User: What surface does the binder cover on this target, the archaeal UPF0147 protein EU549_02265?

Advisor: The binder, a nanobody, covers a mostly helical face that mixes exposed hydrophobic side chains with polar and charged ones. All structures and binding effects here come from evaluating computer models, not from measurement.

User: These are the sequences, numbered sequentially along each chain rather than by an antibody scheme.

Target: MPTEEGQDDNEGNKEYLDSDDDEEYDDDEYDDDEYDDEIDPEETIQQIIQLLAQVCNNSSVPRNIRRAADDAIRILESEKGTPAHKASNAISILDEISQDPNCPLYARTKIWNTVSLLETIQD

Starting nanobody: QVQLQESGGGLVQAGGSLRLSCAASEHIDENGVMGWFRQAPGKEREFVAAILLGSGTKYYADSVKGRFTISRDNAKRTQYLQMSSLKPEDTAVYYCAAFDYRIRSGDGDEEDYWGQGTQVTVSS

Predicted complex (target, then binder):
């Protein structure tokens, strides 16, 4: 196997303040550490927005597909509707464009992955 | 690291059927996607079919709708492409692929895995 990629200690670690400046956590809040995952639909929505932005910002992706990704982002960022309603509306847009024959492989797979994540969102 | 192993390719007459299999060496996240792509000589690799691992939602290229079916056996970590009513234009190397959303650092938050490909040849 090749050696590890690049030195992981390059520069990027400017300084870590370590989040131990306050010891305010209660591990008796047992549900937050050992529950079944999917703590917060809004956190999942933020991850999805980041993935869709990669499609919107890639000028190699056809304009209609970039616009659909942007429309889905606008729905997900809206303050109207529950997370599940927003997810359902976004899925409708993304499902249709993921089947466009002009959708390049890179965008298609990212859109499928976002649909998969959106399908986990429930109220 | 996930490794994908295809099997089931071969030579078949037009109108015939063939089933491709793809086994994954490790679990792929339930938010992941598995699929099949193909590349004919002199052409670009093209999408054939995909299945979302969490919901089971399936997608097909227009050229194969109604003739090909993707499915998955969760217990075996294996996906299948059932090909029916095969035509000479289906001749290609078929690749299994998996797409996983991992936020792990390094260089990528997303991992694409590809098999080595299996040849399908449809004679007229």
């Amino acid at each position: 196997m090749p050696t590890e990629e690049g030195q992981d200690d390059n520069e990027g670690n400017k300084e870590y303040l370590d989040s131990d400046d306050d010891e305010e956590y209660d591990d008796d809040e047992y549900d937050d550490d050992e529950y079944d995952d999917e703590i917060d639909p809004e956190e999942t929505i933020q991850q999805i927005i980041q993935l869709l932005a990669q499609v919107c910002n890639n000028s190699s992706v056809p304009r209609n597909i970039r616009r659909a990704a942007d429309d889905a982002i606008r729905i997900l960022e809206s303050e109207k509707g529950t997370p599940a309603h927003k997810a359902s509306n976004a899925i409708s847009i993304l499902d249709e464009i993921s089947q466009d024959p002009n959708c390049p492989l890179y965008a298609r797979t990212k859109i499928w992955n976002t649909v998969s994540l959106l399908e986990t969102i429930q109220d | 690291q996930v490794q994908l192993q295809e099997s089931g390719g071969g030579l078949v007459q037009a109108g015939g059927s063939l089933r491709l299999s793809c086994a994954a060496s490790e679990h792929i996240d339930e938010n992941g996607v598995m699929g099949w792509f193909r590349q004919a000589p002199g052409k670009e690799r093209e999408f054939v079919a995909a299945i979302l691992l969490g919901s089971g939602t399936k997608y097909y290229a227009d050229s194969v709708k109604g003739r090909f079916t993707i499915s998955r056996d969760n217990a075996k970590r294996t996906q299948y492409l059932q090909m029916s009513s095969l035509k000479p234009e289906d001749t290609a190397v078929y690749y299994c692929a998996a797409f996983d959303y991992r936020i792990r650092s390094g260089d990528g938050d997303e991992e694409d895995y590809w098999g080595q490909g299996t040849q399908v040849t449809v004679s007229s």

Each variant mutates the template, the best nanobody so far. Take Tyr59His with Phe99Asn. In CDR2, Tyr59 hydrogen-bonds to target Asp95 and packs against Gln99 and Trp112, while Phe99 in CDR3 rests on target Thr109. Does this variant retain less affinity?

Advisor: No, it is predicted to retain about the same, and the template stays. His59 keeps only target Trp112, and Asn99 meets target Tyr106. The nanobody docks differently, which may offset the lost contacts.

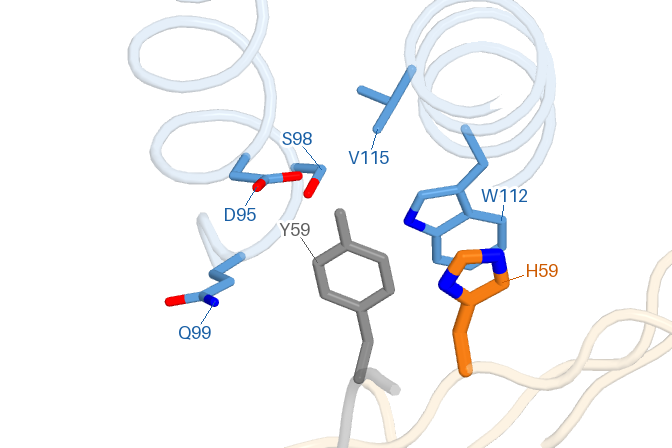
Tyr59His near target Asp95, Gln99 and Trp112, with the old side chain gray, the new one orange and target residues blue. Only one of the repeated predictions is pictured each time, with dashes for its possible hydrogen bonds; the text counts only contacts that most of the models share.

User: Val33 in CDR1 packs against target Trp112 and Asn113, and Phe99 against Thr109. How would you rate Val33Tyr with Phe99Ser?

Advisor: Most likely very harmful to predicted binding. No reliable pose emerges. Tyrosine may crowd target Trp112 while serine gives up packing, but their effects cannot be separated.

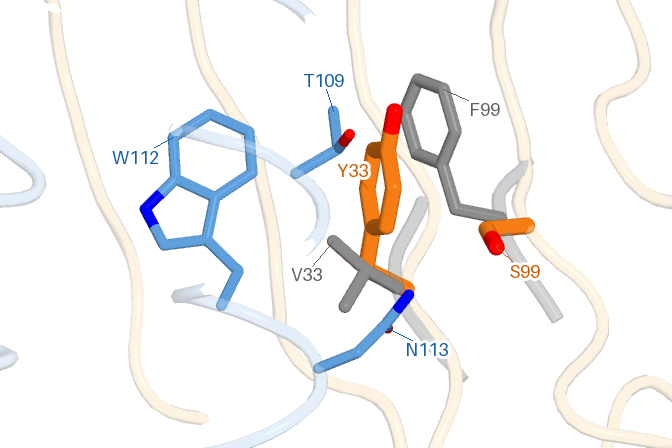
Val33Tyr and Phe99Ser overlaid on the template's pose, near target Thr109, Trp112 and Asn113.

User: Asp100 in CDR3 has no consistent contact with the target. Would Asp100Glu outcompete the template?

Advisor: Yes, by a wide predicted margin, and it becomes the template. Glu100 only grazes target Asn113, but the pose shifts. Binder Tyr101 gains a hydrogen bond to target Gln47, and binder Ile103 packs against target Ile39 and Leu117, although binder Leu52 leaves target Trp112. The extra methylene probably acts indirectly, by reseating CDR3.

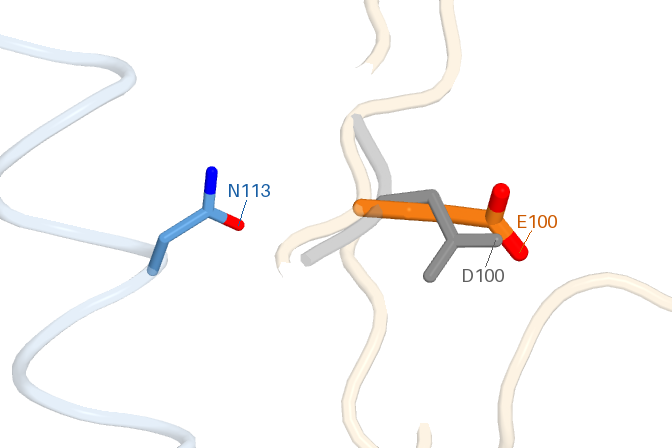
Asp100Glu beside target Asn113.

User: Asn31 in CDR1 makes a backbone hydrogen bond to target Ser116, and Phe99 still sits on Thr109. Is Asn31Ile with Phe99Val a stronger or weaker binder?

Advisor: Much weaker in the prediction, with no dependable pose. Either mutation could be responsible, and there are no new contacts to interpret.

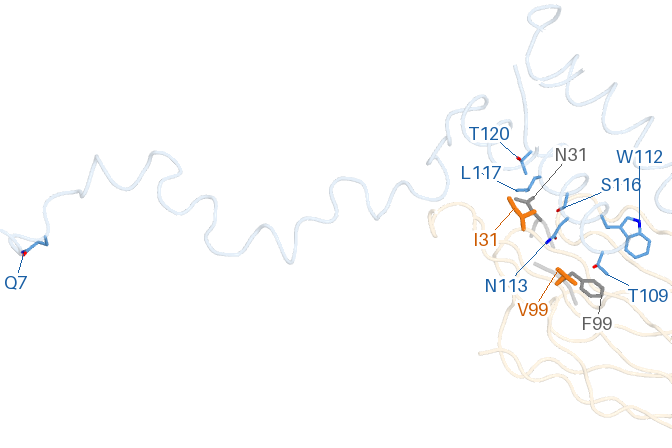
Asn31Ile and Phe99Val with target Thr109, Trp112, Ser116 and Leu117.

User: In CDR3, Tyr101 hydrogen-bonds to target Gln47 and packs against Leu51, Asn113 and Leu117. Ser105 brushes target Ile39 and Glu43. Does Tyr101Val with Ser105Gly retain less affinity?

Advisor: Yes, it is expected to retain less. In a different pose, Val101 reaches only target Leu51 and Asn113, and Gly105 has no lasting contact. Valine lacks tyrosine's reach and hydroxyl, a plausible cause, though glycine may also loosen the loop.

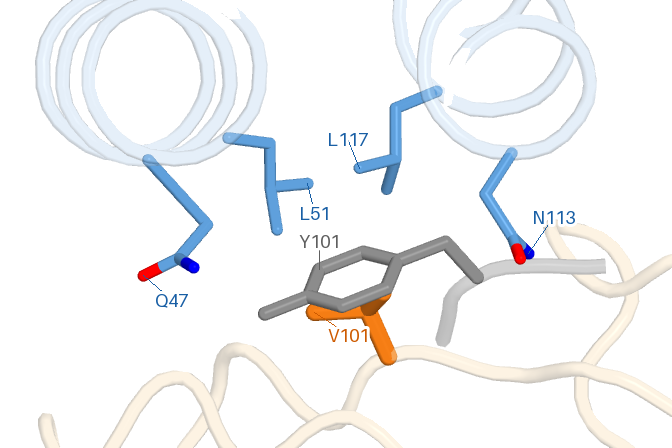
Tyr101Val among target Gln47, Leu51, Asn113 and Leu117.

User: Asn31 bonds through its backbone to target Ser116, and Val33 lies against Trp112. What is your rating of Asn31Ile with Val33Ala?

Advisor: Beneficial, the prediction suggests, and both mutations enter the template. Ile31 packs against target Ser116, Leu117 and Thr120, and Ala33 keeps Trp112. As the pose shifts, binder Gly32 takes over the backbone bond to Ser116, and binder Phe37 and Tyr59 gain target Arg108 and Ser98, respectively. A hydrophobic side chain beside a smaller one may fit this helix more closely. Ile31's presence here also turns suspicion toward Phe99Val in the earlier pair.

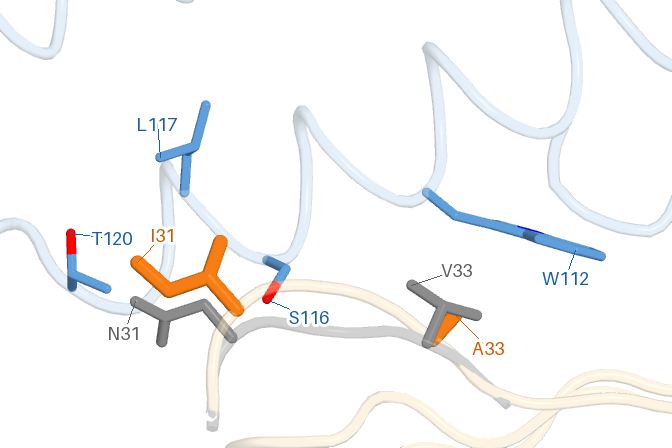
Asn31Ile and Val33Ala with target Trp112, Ser116, Leu117 and Thr120.

User: Tyr101 bonds to target Gln47 and covers Leu51, Asn113 and Leu117. The backbone of Arg104, also in CDR3, bonds to Gln47 too. Would Tyr101Met with Arg104Leu outcompete the template?

Advisor: No, it is predicted to lose badly. Met101 holds only target Asn113, Leu104 makes no regular contact, and binder Gly108 loses its own backbone bond to target Gln47. Together the mutations seem to undo the hydrogen bonding that positions CDR3.

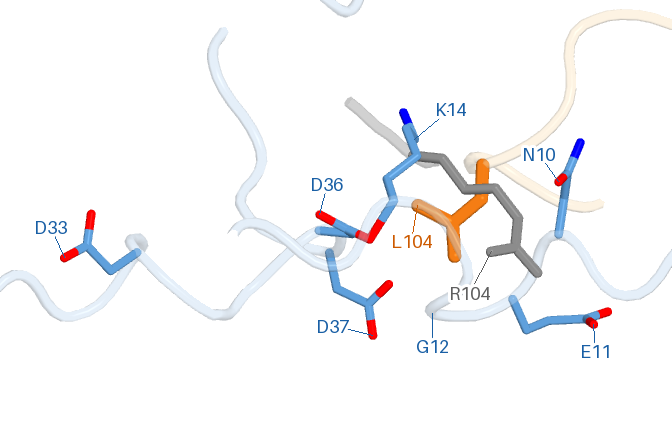
Arg104Leu with target residues including Glu11, Asp33, Asp36 and Asp37.

User: Lys58 in CDR2 lightly touches target Gln99, as Ser105 does Ile39 and Glu43. Does Lys58Arg with Ser105Tyr bind more strongly or more weakly?

Advisor: More weakly, by prediction. Arg58 finds no steady partner, and Tyr105 only skims target Asp36 and Ile39. Such faint contacts do not explain the decline.

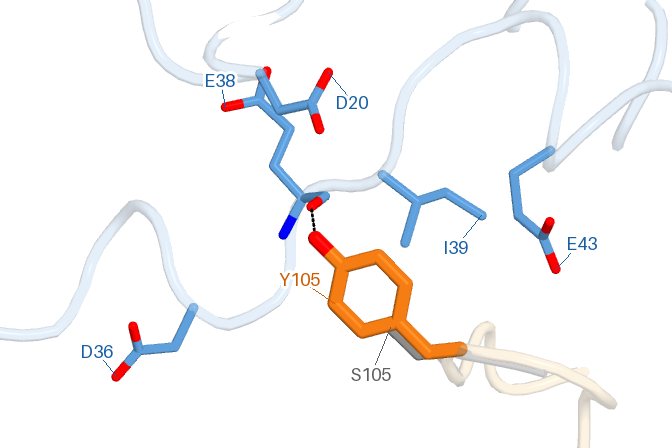
Ser105Tyr near target Asp36, Ile39 and Glu43.

User: Arg104 has that backbone bond to target Gln47. Does Arg104Trp alone retain less affinity?

Advisor: Yes, far less is predicted. Trp104 hardly reaches target Gln47. The pose shifts, and binder Ile31 loses its packing, despite new backbone bonds from binder Gly32, Ala33 and Phe99 to target Asn113. Arginine may support the loop's shape, or its charge may suit the target's nearby acidic stretch. Neither tryptophan nor leucine supplies that charge.

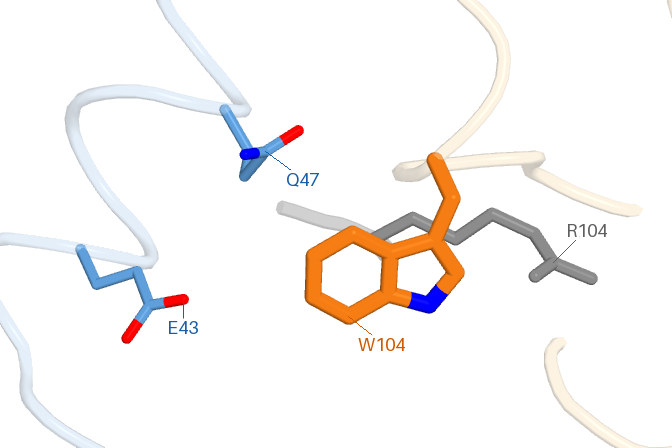
Arg104Trp beside target Glu43 and Gln47.

User: Gly54 in CDR2 makes no stable contact, and Asp107 in CDR3 grazes target Gln47 and Gln50. How do you rate Gly54Arg with Asp107Gln?

Advisor: Likely beneficial for computed binding, so both are carried forward. Arg54 packs against target Thr120, while Gln107 grazes the same glutamines. With a shift in pose, binder Phe47 gains target Gln99 and binder Tyr59 packs less against target Asp95. Both mutations make the nanobody more positive, which may suit this acidic target, but neither can take sole credit.

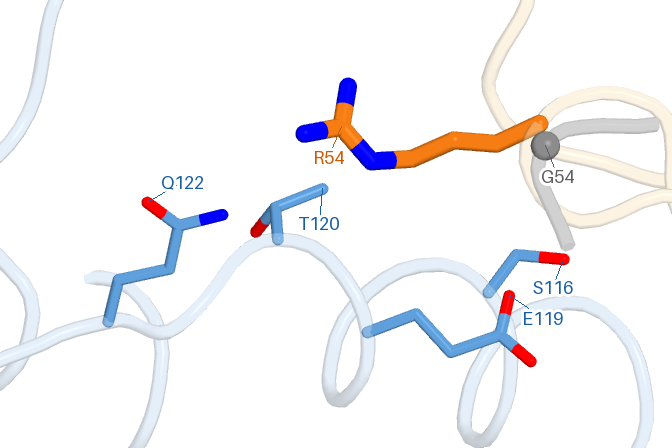
Gly54Arg near target Ser116, Glu119, Thr120 and Gln122.

User: Ser55 in CDR2 hydrogen-bonds to target Glu119, and Phe99 now spans target Leu105, Thr109 and Trp112. Could Ser55His with Phe99Ser outcompete the template?

Advisor: No, it should lose heavily, according to the prediction. The nanobody docks differently, with His55 off target Glu119 and just touching Asn113. Ser99 bonds to target Thr109 and contacts Leu105 and Tyr106, but misses Trp112. The new bond apparently cannot make up for what the pair gives away.

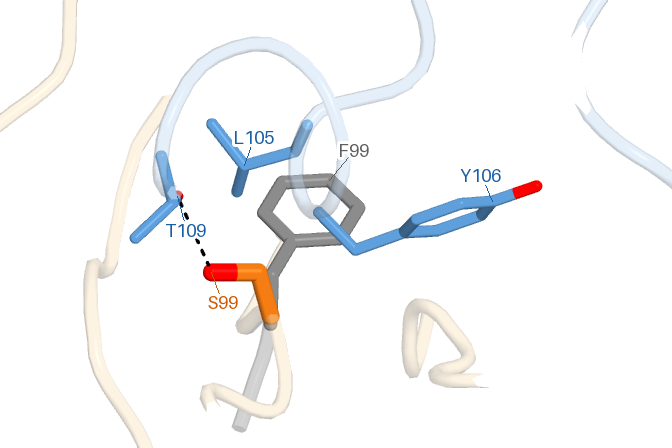
Phe99Ser with target Leu105, Tyr106 and Thr109.

User: Ala33 sits against target Trp112, and the backbone of Gly106 in CDR3 bonds to target Glu43 and Gln47. Is Ala33Val with Gly106Pro stronger or weaker?

Advisor: Its modelled binding is weaker. Val33 still meets target Trp112, but Pro106 only brushes target Asn13, and binder Gly32 loses its bond to target Ser116. Proline has no backbone NH and restricts the loop, which could explain the loss, though the bulkier valine may contribute.

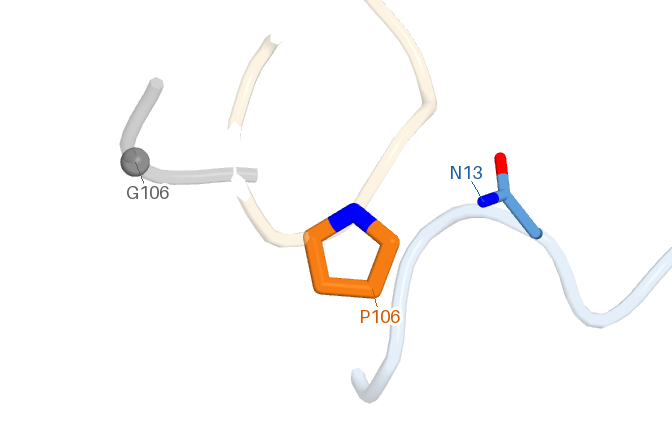
Gly106Pro near target Asn13.

User: Lys58 is in light contact with target Gln99, and Gln107 with Gln47 and Gln50. Does Lys58Thr with Gln107Asp retain less affinity?

Advisor: Yes, predicted affinity falls. Both new residues keep those light contacts, though binder Gly32 loses its bond to target Ser116. Removing a positive charge and adding a negative one may be unfavorable against so acidic a partner.

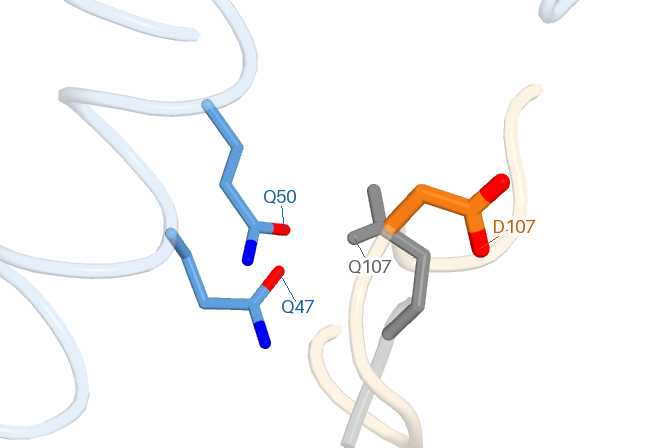
Gln107Asp beside target Gln47 and Gln50.

User: Phe99 packs against target Leu105, Thr109 and Trp112. How does Phe99Val rate by itself?

Advisor: Very harmful, going by the prediction. Val99 touches target Asn113 instead, the pose shifts, and binder Ile31 comes away from target Ser116 and Leu117. The ring probably bridges a patch that valine cannot span in this pose. Asn99 is tolerated earlier, but alongside Tyr59His and with different docking.

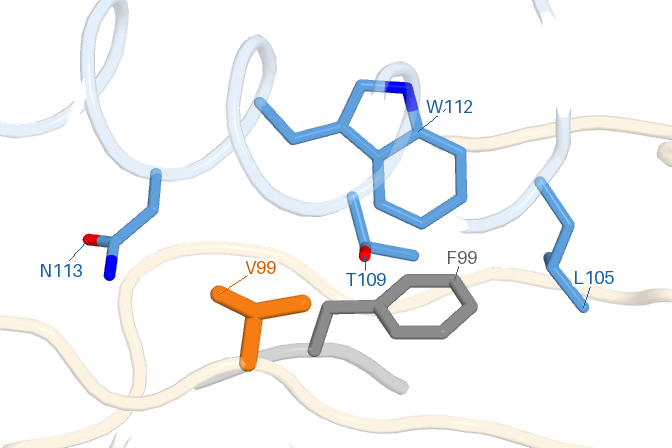
Phe99Val among target Leu105, Thr109, Trp112 and Asn113.

User: Tyr101 links target Gln47 with Leu51, Asn113 and Leu117, while Ile103 in CDR3 packs against target Asp37, Ile39 and Leu117. Would Tyr101Gln with Ile103Pro outcompete the template?

Advisor: No, it is expected to fall far behind. Gln101 contacts target Asn113 and bonds to Ser116, and Pro103 keeps only target Leu117. Binder Ile31 and Gly32 also lose their hold. New hydrogen bonds appear elsewhere, but they seem a poor exchange for the hydrophobic packing.

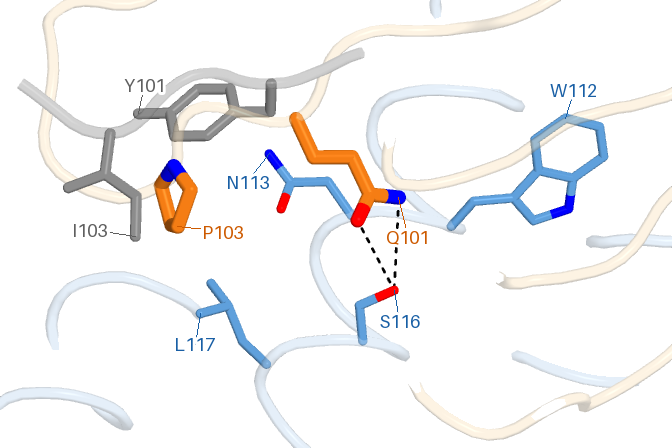
Tyr101Gln and Ile103Pro with target Trp112, Asn113, Ser116 and Leu117.

User: Ile31 packs against target Ser116 and Leu117, and Thr57 in CDR2 just reaches Glu119. Is Ile31Gln with Thr57Ile the stronger or weaker binder?

Advisor: Far weaker, as modelled. Gln31 merely skims target Asn113, Ser116 and Leu117, Ile57 presses on target Glu119, and binder Phe37 loses target Arg108 and Trp112. A polar group by a leucine and a hydrophobic one by a carboxylate both look like mismatches.

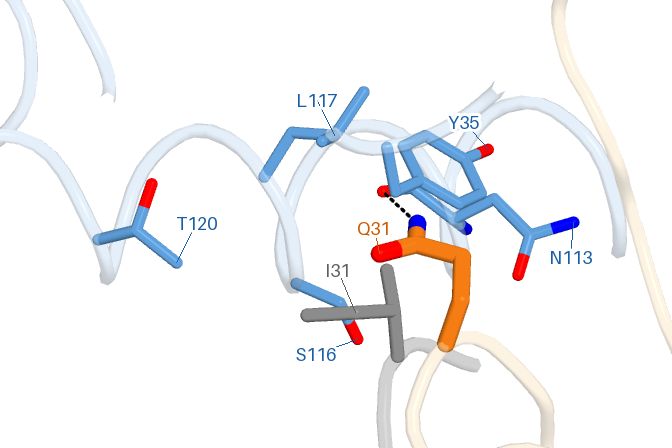
Ile31Gln near target Asn113, Ser116, Leu117 and Thr120.

User: Tyr59 bonds to target Asp95 and packs against Ser98, Gln99 and Trp112. Does Tyr59Ser retain less affinity?

Advisor: Yes, much less is predicted, and no trustworthy pose forms. Serine keeps a hydroxyl but is probably too short to reach target Asp95 or cover Trp112. Histidine, tolerated in the earlier pair, at least keeps a ring.

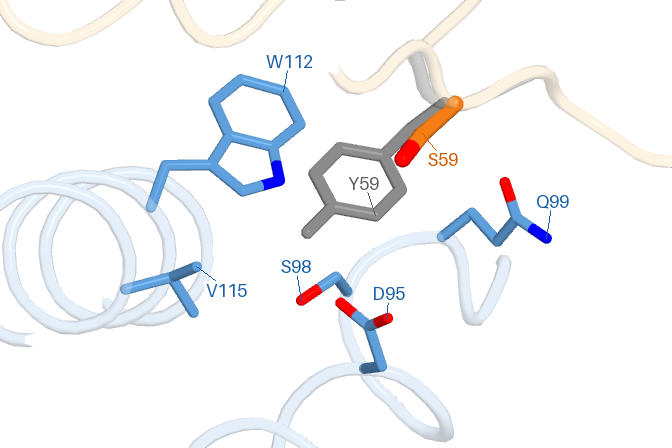
Tyr59Ser overlaid on the template's pose, near target Asp95, Ser98, Gln99 and Trp112.

User: Which design is best overall?

Advisor: The template carrying Asn31Ile, Val33Ala, Gly54Arg, Asp100Glu and Asp107Gln. It is predicted to bind far better than the starting nanobody, with a confidently modelled interface.

Final nanobody: QVQLQESGGGLVQAGGSLRLSCAASEHIDEIGAMGWFRQAPGKEREFVAAILLRSGTKYYADSVKGRFTISRDNAKRTQYLQMSSLKPEDTAVYYCAAFEYRIRSGQGDEEDYWGQGTQVTVSS

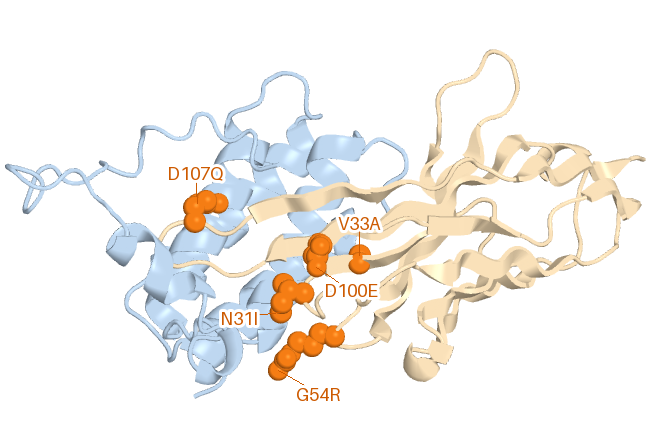
The final complex, with the target pale blue, the binder pale orange and side chains that differ from the start as orange spheres.

User: What does this target want from a binder?

Advisor: The predictions favor enclosing target Trp112 with the binder's aromatic Phe37, Phe47, Tyr59 and Phe99, together with Leu52 and the small Ala33 and Ala50. Target Leu117 suits hydrophobic partners, here binder Ile31, Tyr101 and Ile103.

Around that core, the favored design hydrogen-bonds to target Gln47 through Tyr101 and the CDR3 backbone at Arg104, Gly106 and Gly108, with Glu100 apparently helping to seat the loop. Binder Tyr59 bonds to target Asp95, binder Ser55 to target Glu119, and binder Glu110 forms a salt bridge with target Lys110. At the rim, the predictions lean toward binder Arg54 and a neutral residue at 107.

The clearest things to avoid, each predicted from a single mutation, are serine at binder position 59, valine at 99 and tryptophan at 104. Paired mutations also argue, less firmly, against replacing Tyr101, putting proline in CDR3, enlarging Ala33, making position 31 polar or adding negative charge at the rim.